# Editing a minibinder against UhpB

The target is the sensory histidine kinase UhpB from Enterobacteriaceae.

Target sequence: MYDSVRRLLGRLRPRQLDDLSLEQAVRSLMREMELESRGIVSHLDWRIDEPTLSEGQRVTLFRVCQEGLNNIVKHANASAVTLQGWQQDDRLMLVIEDDGCGLPPGSGQQGFGLAGMRERVKALGGTLAISCTHGTRVSVSLPLRSHHV

Starting minibinder: SEDKARRAAIYERVKEIQGSPSDEKAEKLLIENPEKFRGWLGLVERNYEWRLSLTSSEEEKAEIREKLAGVRRLQ

In silico complex, binder last:
Amino acid sequence: MYDSVRRLLGRLRPRQLDDLSLEQAVRSLMREMELESRGIVSHLDWRIDEPTLSEGQRVTLFRVCQEGLNNIVKHANASAVTLQGWQQDDRLMLVIEDDGCGLPPGSGQQGFGLAGMRERVKALGGTLAISCTHGTRVSVSLPLRSHHV
Amino acid sequence: SEDKARRAAIYERVKEIQGSPSDEKAEKLLIENPEKFRGWLGLVERNYEWRLSLTSSEEEKAEIREKLAGVRRLQ
């Protein structure tokens, strides 16, 4: 019971978002992963207008970044990663892509929290897609708040 | 020194691609590892090609094409 409540509270509001913008929290997350000491170069291109985001969108985008970067550090054997966020055609877009070997088939499916992130993204009316053409690309598309005329 | 000039040249190339303040540690890794720099350029190029395929706005396409040209020039 107590652990379930703590897990729920942790999922609803990352502490980093209390003090930082989403962009700053993502930059801090990338630094804390110590990617360069692991031989992984990174690229961050952030073009999201944060005042247009709901709190649920902010939390979900941060958790996707966290989970995506964790998967790269743990599984990808990558040399490079890109993380890009932008807005296009009334949608919020987020892409995390690496040049590694993709998600290994025998790595334990319970450890890939992206299935849970897919459900959170879907609850916000979006989609989360995973492609393994040249490494792993995790892409998220969320609707912006639109005006119905 | 020549090494300082080389590092400065690589730094300017990375900054041109990123378009925003970069992580100095990541830039240092690229400066010190030419093969990683080349691989990174390939990843960035593929990512912008992917974004270009998703974009319907000619203004956004023009911006992405300009970034692609910069990345390709460095290869």

Every structure and binding outcome here comes from prediction, not measurement.

## 1. Positions 20 and 36

We begin with Ser20 to Asp and Lys36 to Met, and predicted binding is weaker. Loop residue Ser20 only grazes the target's Arg27, while Lys36, in helix 3, hydrogen-bonds to the backbone of the target's Gly39. Methionine's side chain cannot donate that bond, but the mutant has no reliable pose, and either edit could be responsible.

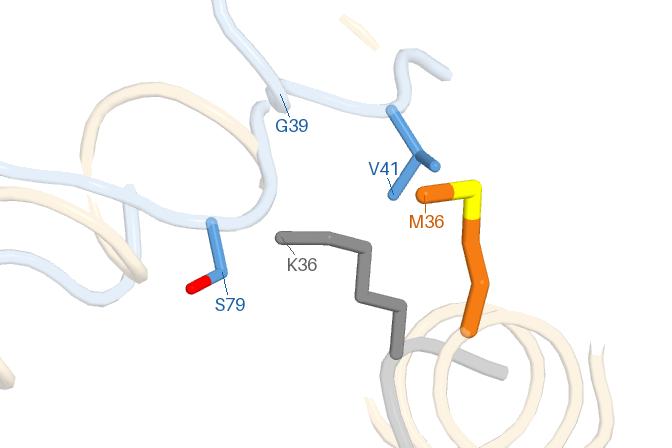
Lys36 to Met, overlaid on the earlier pose, with the old side chain gray, the new one orange, and target Gly39, Val41 and Ser79 blue. Each close-up shows one of several predicted models, with close polar atoms joined by dashes; the discussion ignores those that don't recur across predictions.

## 2. Positions 19 and 50

Gly19 to Gln with Trp50 to Lys scores below the starting design. Gly19 has no lasting contact, whereas Trp50, in helix 3, rests against the target's Arg137. Lysine might repel that arginine, although the pose is too uncertain to tell.

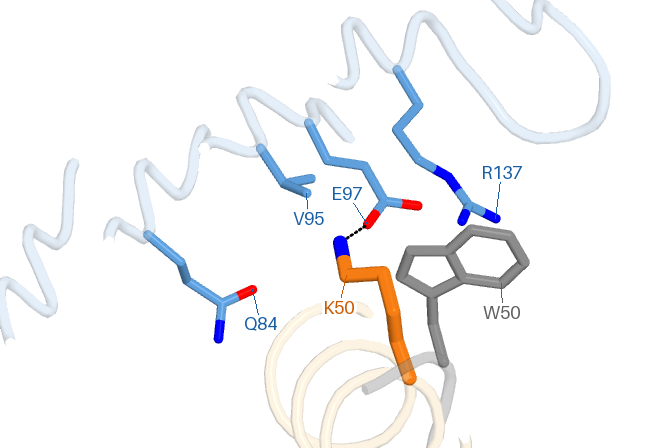
Trp50 to Lys, with target Gln84, Val95, Glu97 and Arg137.

## 3. Position 67

Lys67 to Arg, in helix 4, leaves predicted binding about the same. The positive charge stays near the target's Arg47, while the salt bridge to its Asp45 disappears, suggesting that this bridge matters little.

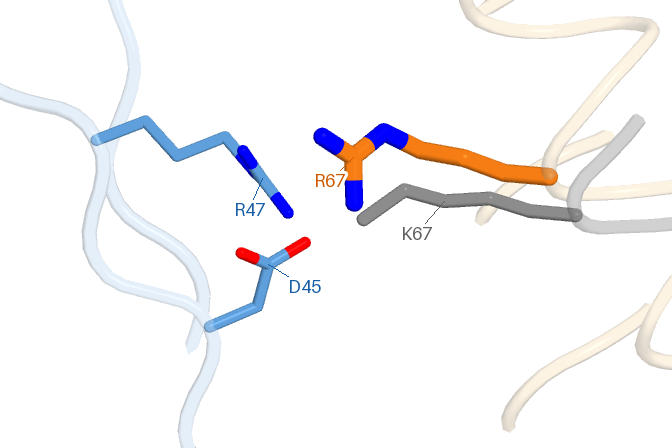
Lys67 to Arg, with target Asp45 and Arg47.

## 4. Positions 20 and 22

With Ser20 to Pro and Ser22 to Gln, the modelled interaction gets stronger. Ser22 had no consistent partner. Gln22 hydrogen-bonds to the target's Arg27, lies against its Met30, His43 and Leu44, and pairs backbones with its Ser42. Pro20 hardly reaches the target but may stiffen the loop. We cannot divide the credit, and both edits enter the current lead.

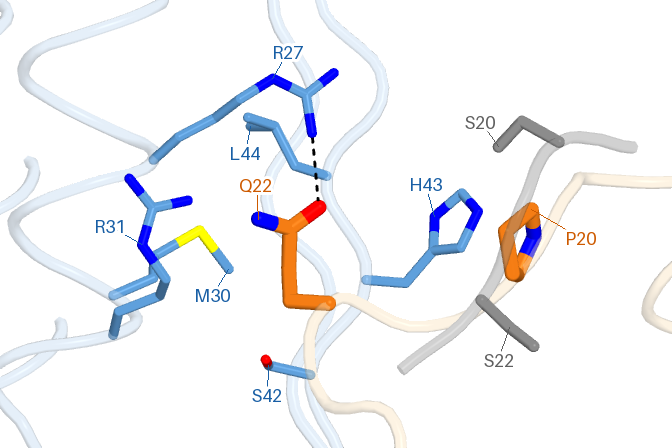
Ser22 to Gln and Ser20 to Pro, the old binder overlaid on the new pose, with target Arg27, Met30, Ser42, His43 and Leu44.

## 5. Position 50

Trp50 to Ile is computed to be strongly unfavorable. Tryptophan covers the target's Val95, Arg137 and Ser139, and with isoleucine no dependable pose emerges. The broad ring may be helping to seat this particular binder.

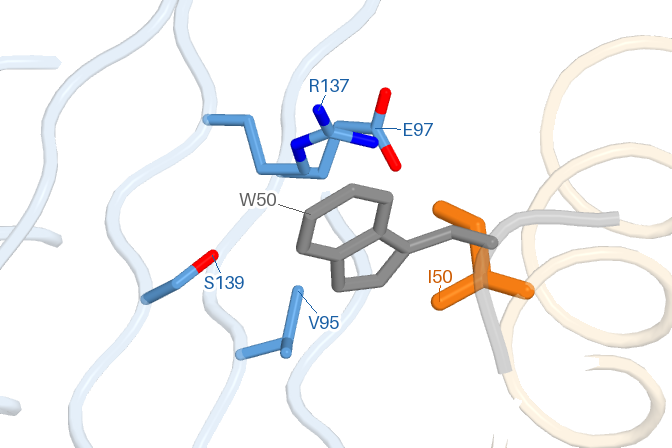
Trp50 to Ile, with target Val95, Glu97, Arg137 and Ser139.

## 6. Position 18

Gln18 to Met, in helix 1, is predicted to bind worse. Both residues touch the target's His43, but the hydrogen bond from the binder's backbone is gone, as is the salt bridge between binder Arg46 and target Glu97. These losses may outweigh the contacts gained along helix 3.

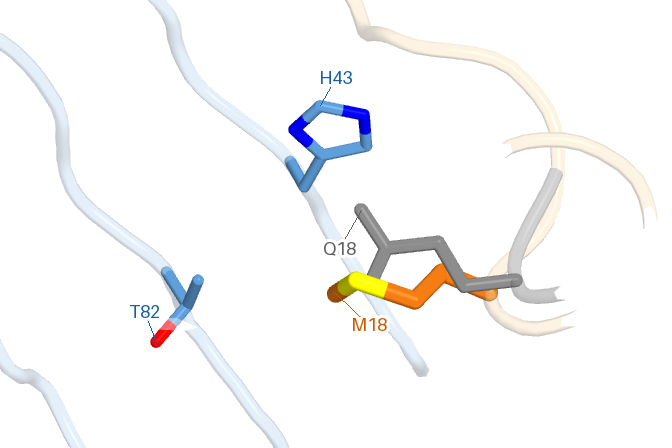
Gln18 to Met, with target His43 and Thr82.

## 7. Position 26

Ala26 to Ser, in helix 2, scores above the current lead and is carried forward. Serine keeps alanine's contact with the target's Val41 and adds a hydrogen bond to its Glu36. A small hydroxyl-bearing side chain seems to suit a spot between a nonpolar group and an acid.

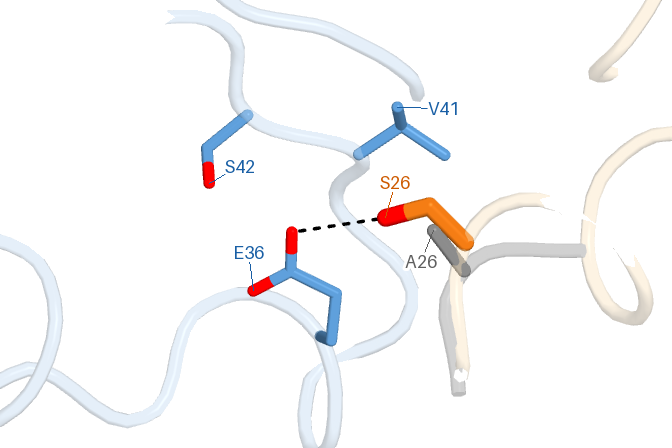
Ala26 to Ser, with target Glu36, Val41 and Ser42.

## 8. Positions 20, 21 and 50

Pro20 to Gln, Pro21 to Gln and Trp50 to Tyr together make little difference to predicted binding. Gln20 hydrogen-bonds to the backbone of target Leu44, and Tyr50 to target Ser139. However, position 21 leaves the target's Val41, and binder Gln22 loses both its hydrogen bonds. Gains and losses may cancel, and the current lead stands.

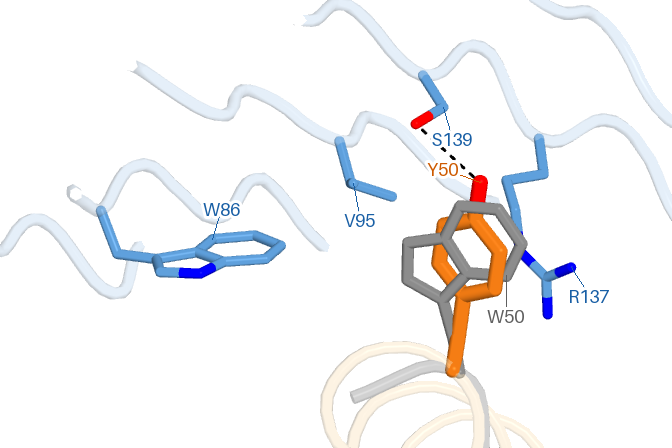
Trp50 to Tyr, with target Trp86, Val95, Arg137 and Ser139.

## 9. Position 50

Trp50 to Ile, now alongside Ser26, is predicted to bind far better and joins the current lead. Isoleucine gives up the target's Val95 but keeps its Arg137. Nearby, binder Leu54 reaches target Met93, and the backbones of binder Asn47 and Ser56 hydrogen-bond to target Gln84 and Gln88. Perhaps the smaller side chain lets helix 3 settle closer.

Yet this same edit scored far below the current lead in mutant 5. Only Ser26 distinguishes the two backgrounds, and the contacts do not explain the reversal.

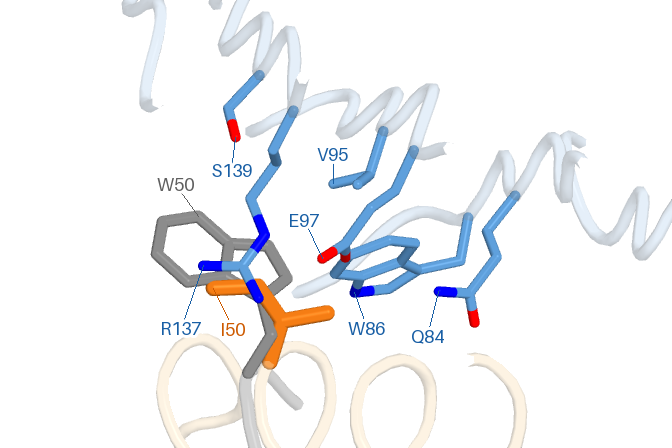
Trp50 to Ile, with target Gln84, Trp86, Val95, Arg137 and Ser139.

## 10. Positions 18, 22 and 47

Combine Gln18 to Met, Gln22 to Leu and Asn47 to Phe, and predicted binding is stronger. Leu22 trades a hydrogen bond to the target's Arg27 for nonpolar contact with Arg27, Met30 and Leu44, while its backbone holds target Ser42 and gains Arg31. In helix 3, Phe47 gives up a hydrogen bond to target Thr82 but spreads across Asp45, Thr82 and Gln84.

Met18 again touches the target's His43 without the backbone bond. It scored worse alone, so it may simply be a passenger. All three edits carry forward, with none individually credited.

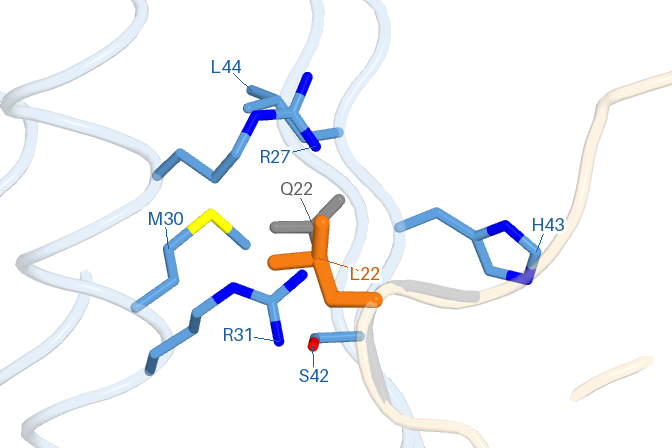
Gln22 to Leu, with target Arg27, Met30, Arg31, Ser42 and Leu44.

## 11. Positions 30 and 47

Leu30 to Met with Phe47 to Tyr scores far below the current lead. Leu30, in helix 2, sits against the target's Val41, and Phe47 against its strands. A more flexible chain or an added hydroxyl could disturb either fit, but without a trustworthy pose we cannot say which.

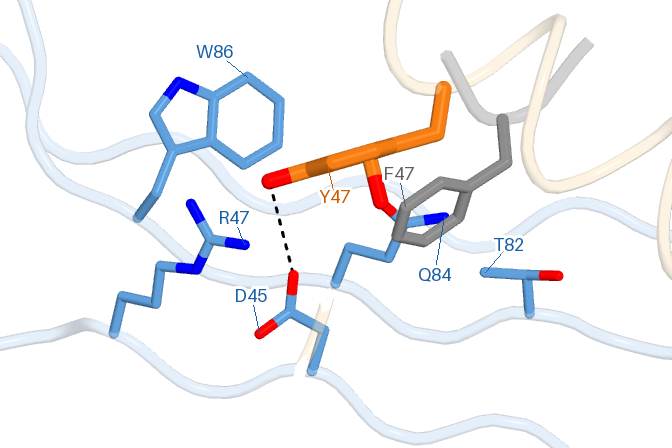
Phe47 to Tyr, with target Asp45, Thr82 and Gln84.

## 12. Position 50

For Ile50 to Tyr, the modelled interaction gets much weaker. The ring adds the target's Val95 and Ser139, but binder Phe47 loses target Asp45 and Gln84, and binder Leu54 loses Met93. In this background, bulk at position 50 appears to cost its neighbors their contacts.

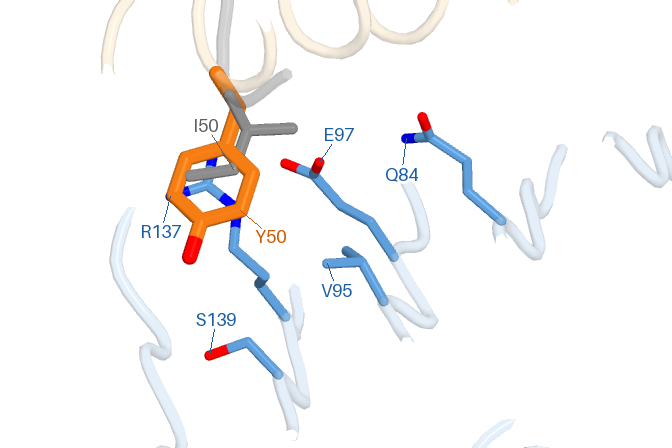
Ile50 to Tyr, with target Gln84, Val95, Arg137 and Ser139.

## 13. Position 43

Leu43 to Trp, in helix 3, is predicted to bind far worse. Leucine nestles among the target's Ala80, Val81, Thr82, Glu97 and Asp98. Tryptophan exchanges Val81 and Asp98 for Asp99, and binder Lys36, Trp40 and Phe47 each lose a contact. The ring is probably too large here.

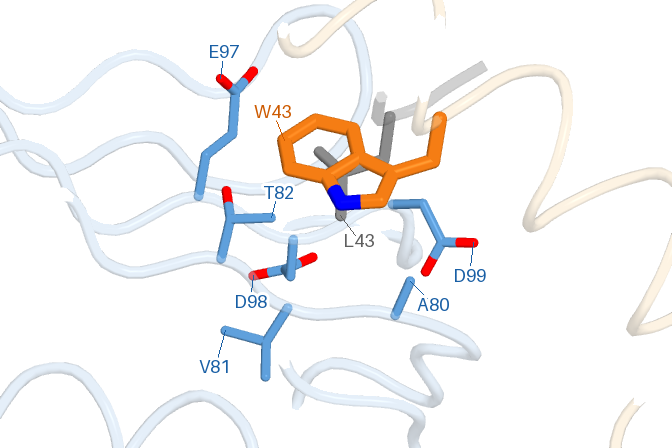
Leu43 to Trp, with target Ala80, Val81, Thr82, Glu97, Asp98 and Asp99.

## 14. Position 22

Leu22 to Tyr is computed to be highly unfavorable. Backbone pairing with the target's Ser42 survives, but contact with its Met30 and Arg31 goes, and binder Ser26 releases target Glu36. Glutamine and leucine both reach Met30, so a rigid ring may fit this site less well.

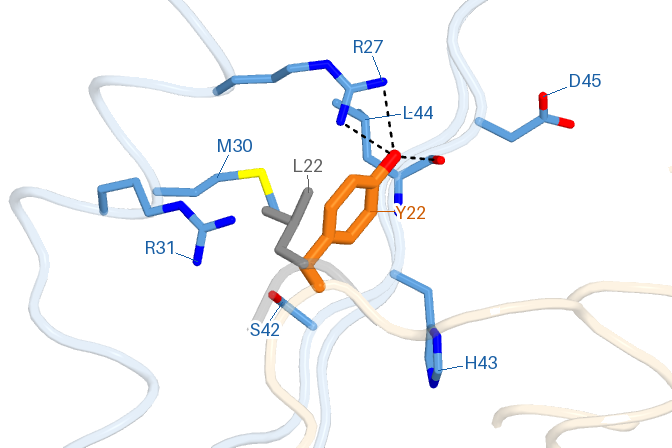
Leu22 to Tyr, with target Arg27, Met30, Arg31 and Ser42.

## 15. Positions 51 and 54

With Arg51 to Gln and Leu54 to Ser, both in helix 3, predicted binding is much weaker. Arginine forms a salt bridge with the target's Asp45, hydrogen-bonds to its Gln84 and leans on its Trp86. Neutral glutamine manages only a hydrogen bond to Asp45. Ser54 finds target Arg47 but loses Met93 and Gln88. Either edit could account for the drop.

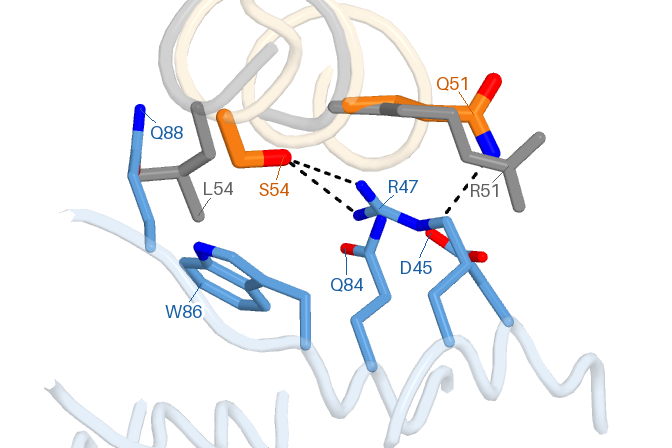
Arg51 to Gln and Leu54 to Ser, the old binder overlaid on the new pose, with target Asp45, Arg47, Gln84, Trp86 and Gln88.

## 16. Position 36

Lys36 to Gln scores well below the current lead. Glutamine still touches the target's Ser79 but misses the Gly39 backbone, and binder Ser26 loses target Glu36 and Val41. Lysine's reach and charged tip probably anchor this region, which would also fit the methionine in mutant 1.

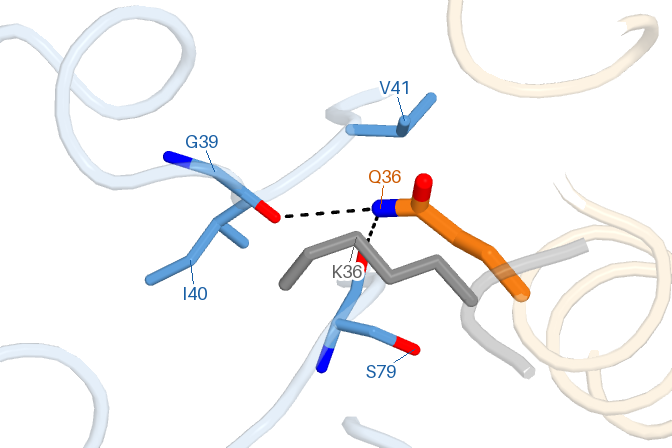
Lys36 to Gln, with target Gly39, Val41 and Ser79.

## 17. Positions 43, 51 and 54

Given Leu43 to Ala, Arg51 to Gln and Leu54 to Phe, the modelled interaction gets far weaker. Alanine only brushes the target's Ala80 and Thr82, Gln51 again lacks the salt bridge, and Phe54 keeps target Trp86 and Gln88 but loses Met93. Each edit removes contacts, so none can be singled out.

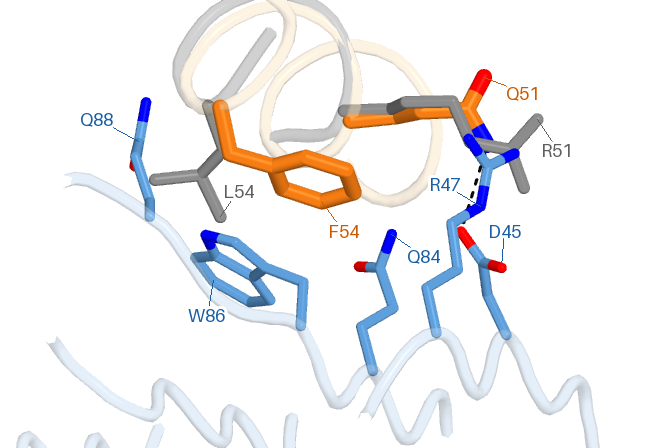
Leu54 to Phe and Arg51 to Gln, the old binder overlaid on the new pose, with target Asp45, Gln84, Trp86 and Gln88.

## What the target wants

The best design overall is mutant 10, which carries Met18, Pro20, Leu22, Ser26, Phe47 and Ile50. It has a confidently modelled interface and is predicted to bind far better than the start.

Final sequence: SEDKARRAAIYERVKEIMGPPLDEKSEKLLIENPEKFRGWLGLVERFYEIRLSLTSSEEEKAEIREKLAGVRRLQ

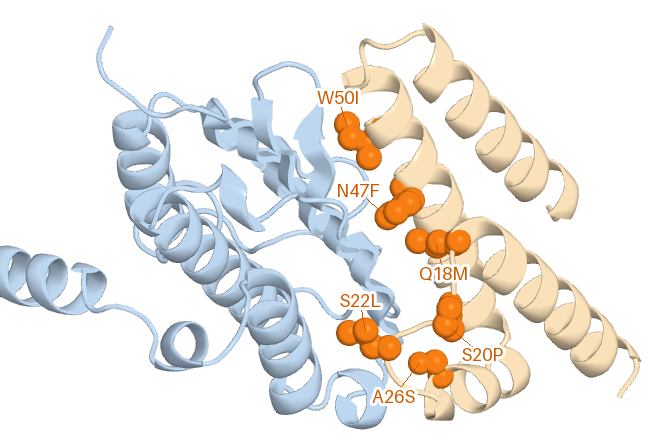
The final complex, with the target pale blue, the binder pale orange, and side chains that differ from the start as orange spheres.

The predictions favor a binder that lays helix 3 across the target's strands. They point to Lys36 reaching the target's Gly39 backbone, a medium-sized leucine at 43, and isoleucine at 50, though that preference depends on the background. Phe47, Arg51 and Leu54 extend this face with a flat ring, a positive charge for target Asp45 and nonpolar contact with target Met93. Their support comes only from combined edits.

At the other end, the predictions favor leucine or glutamine at 22, pairing backbones with target Ser42, and a small hydrogen-bond donor at 26 for target Glu36. They argue against tyrosine at 22, tryptophan at 43, replacing Lys36 with a neutral residue, and putting tyrosine at 50 in the final design.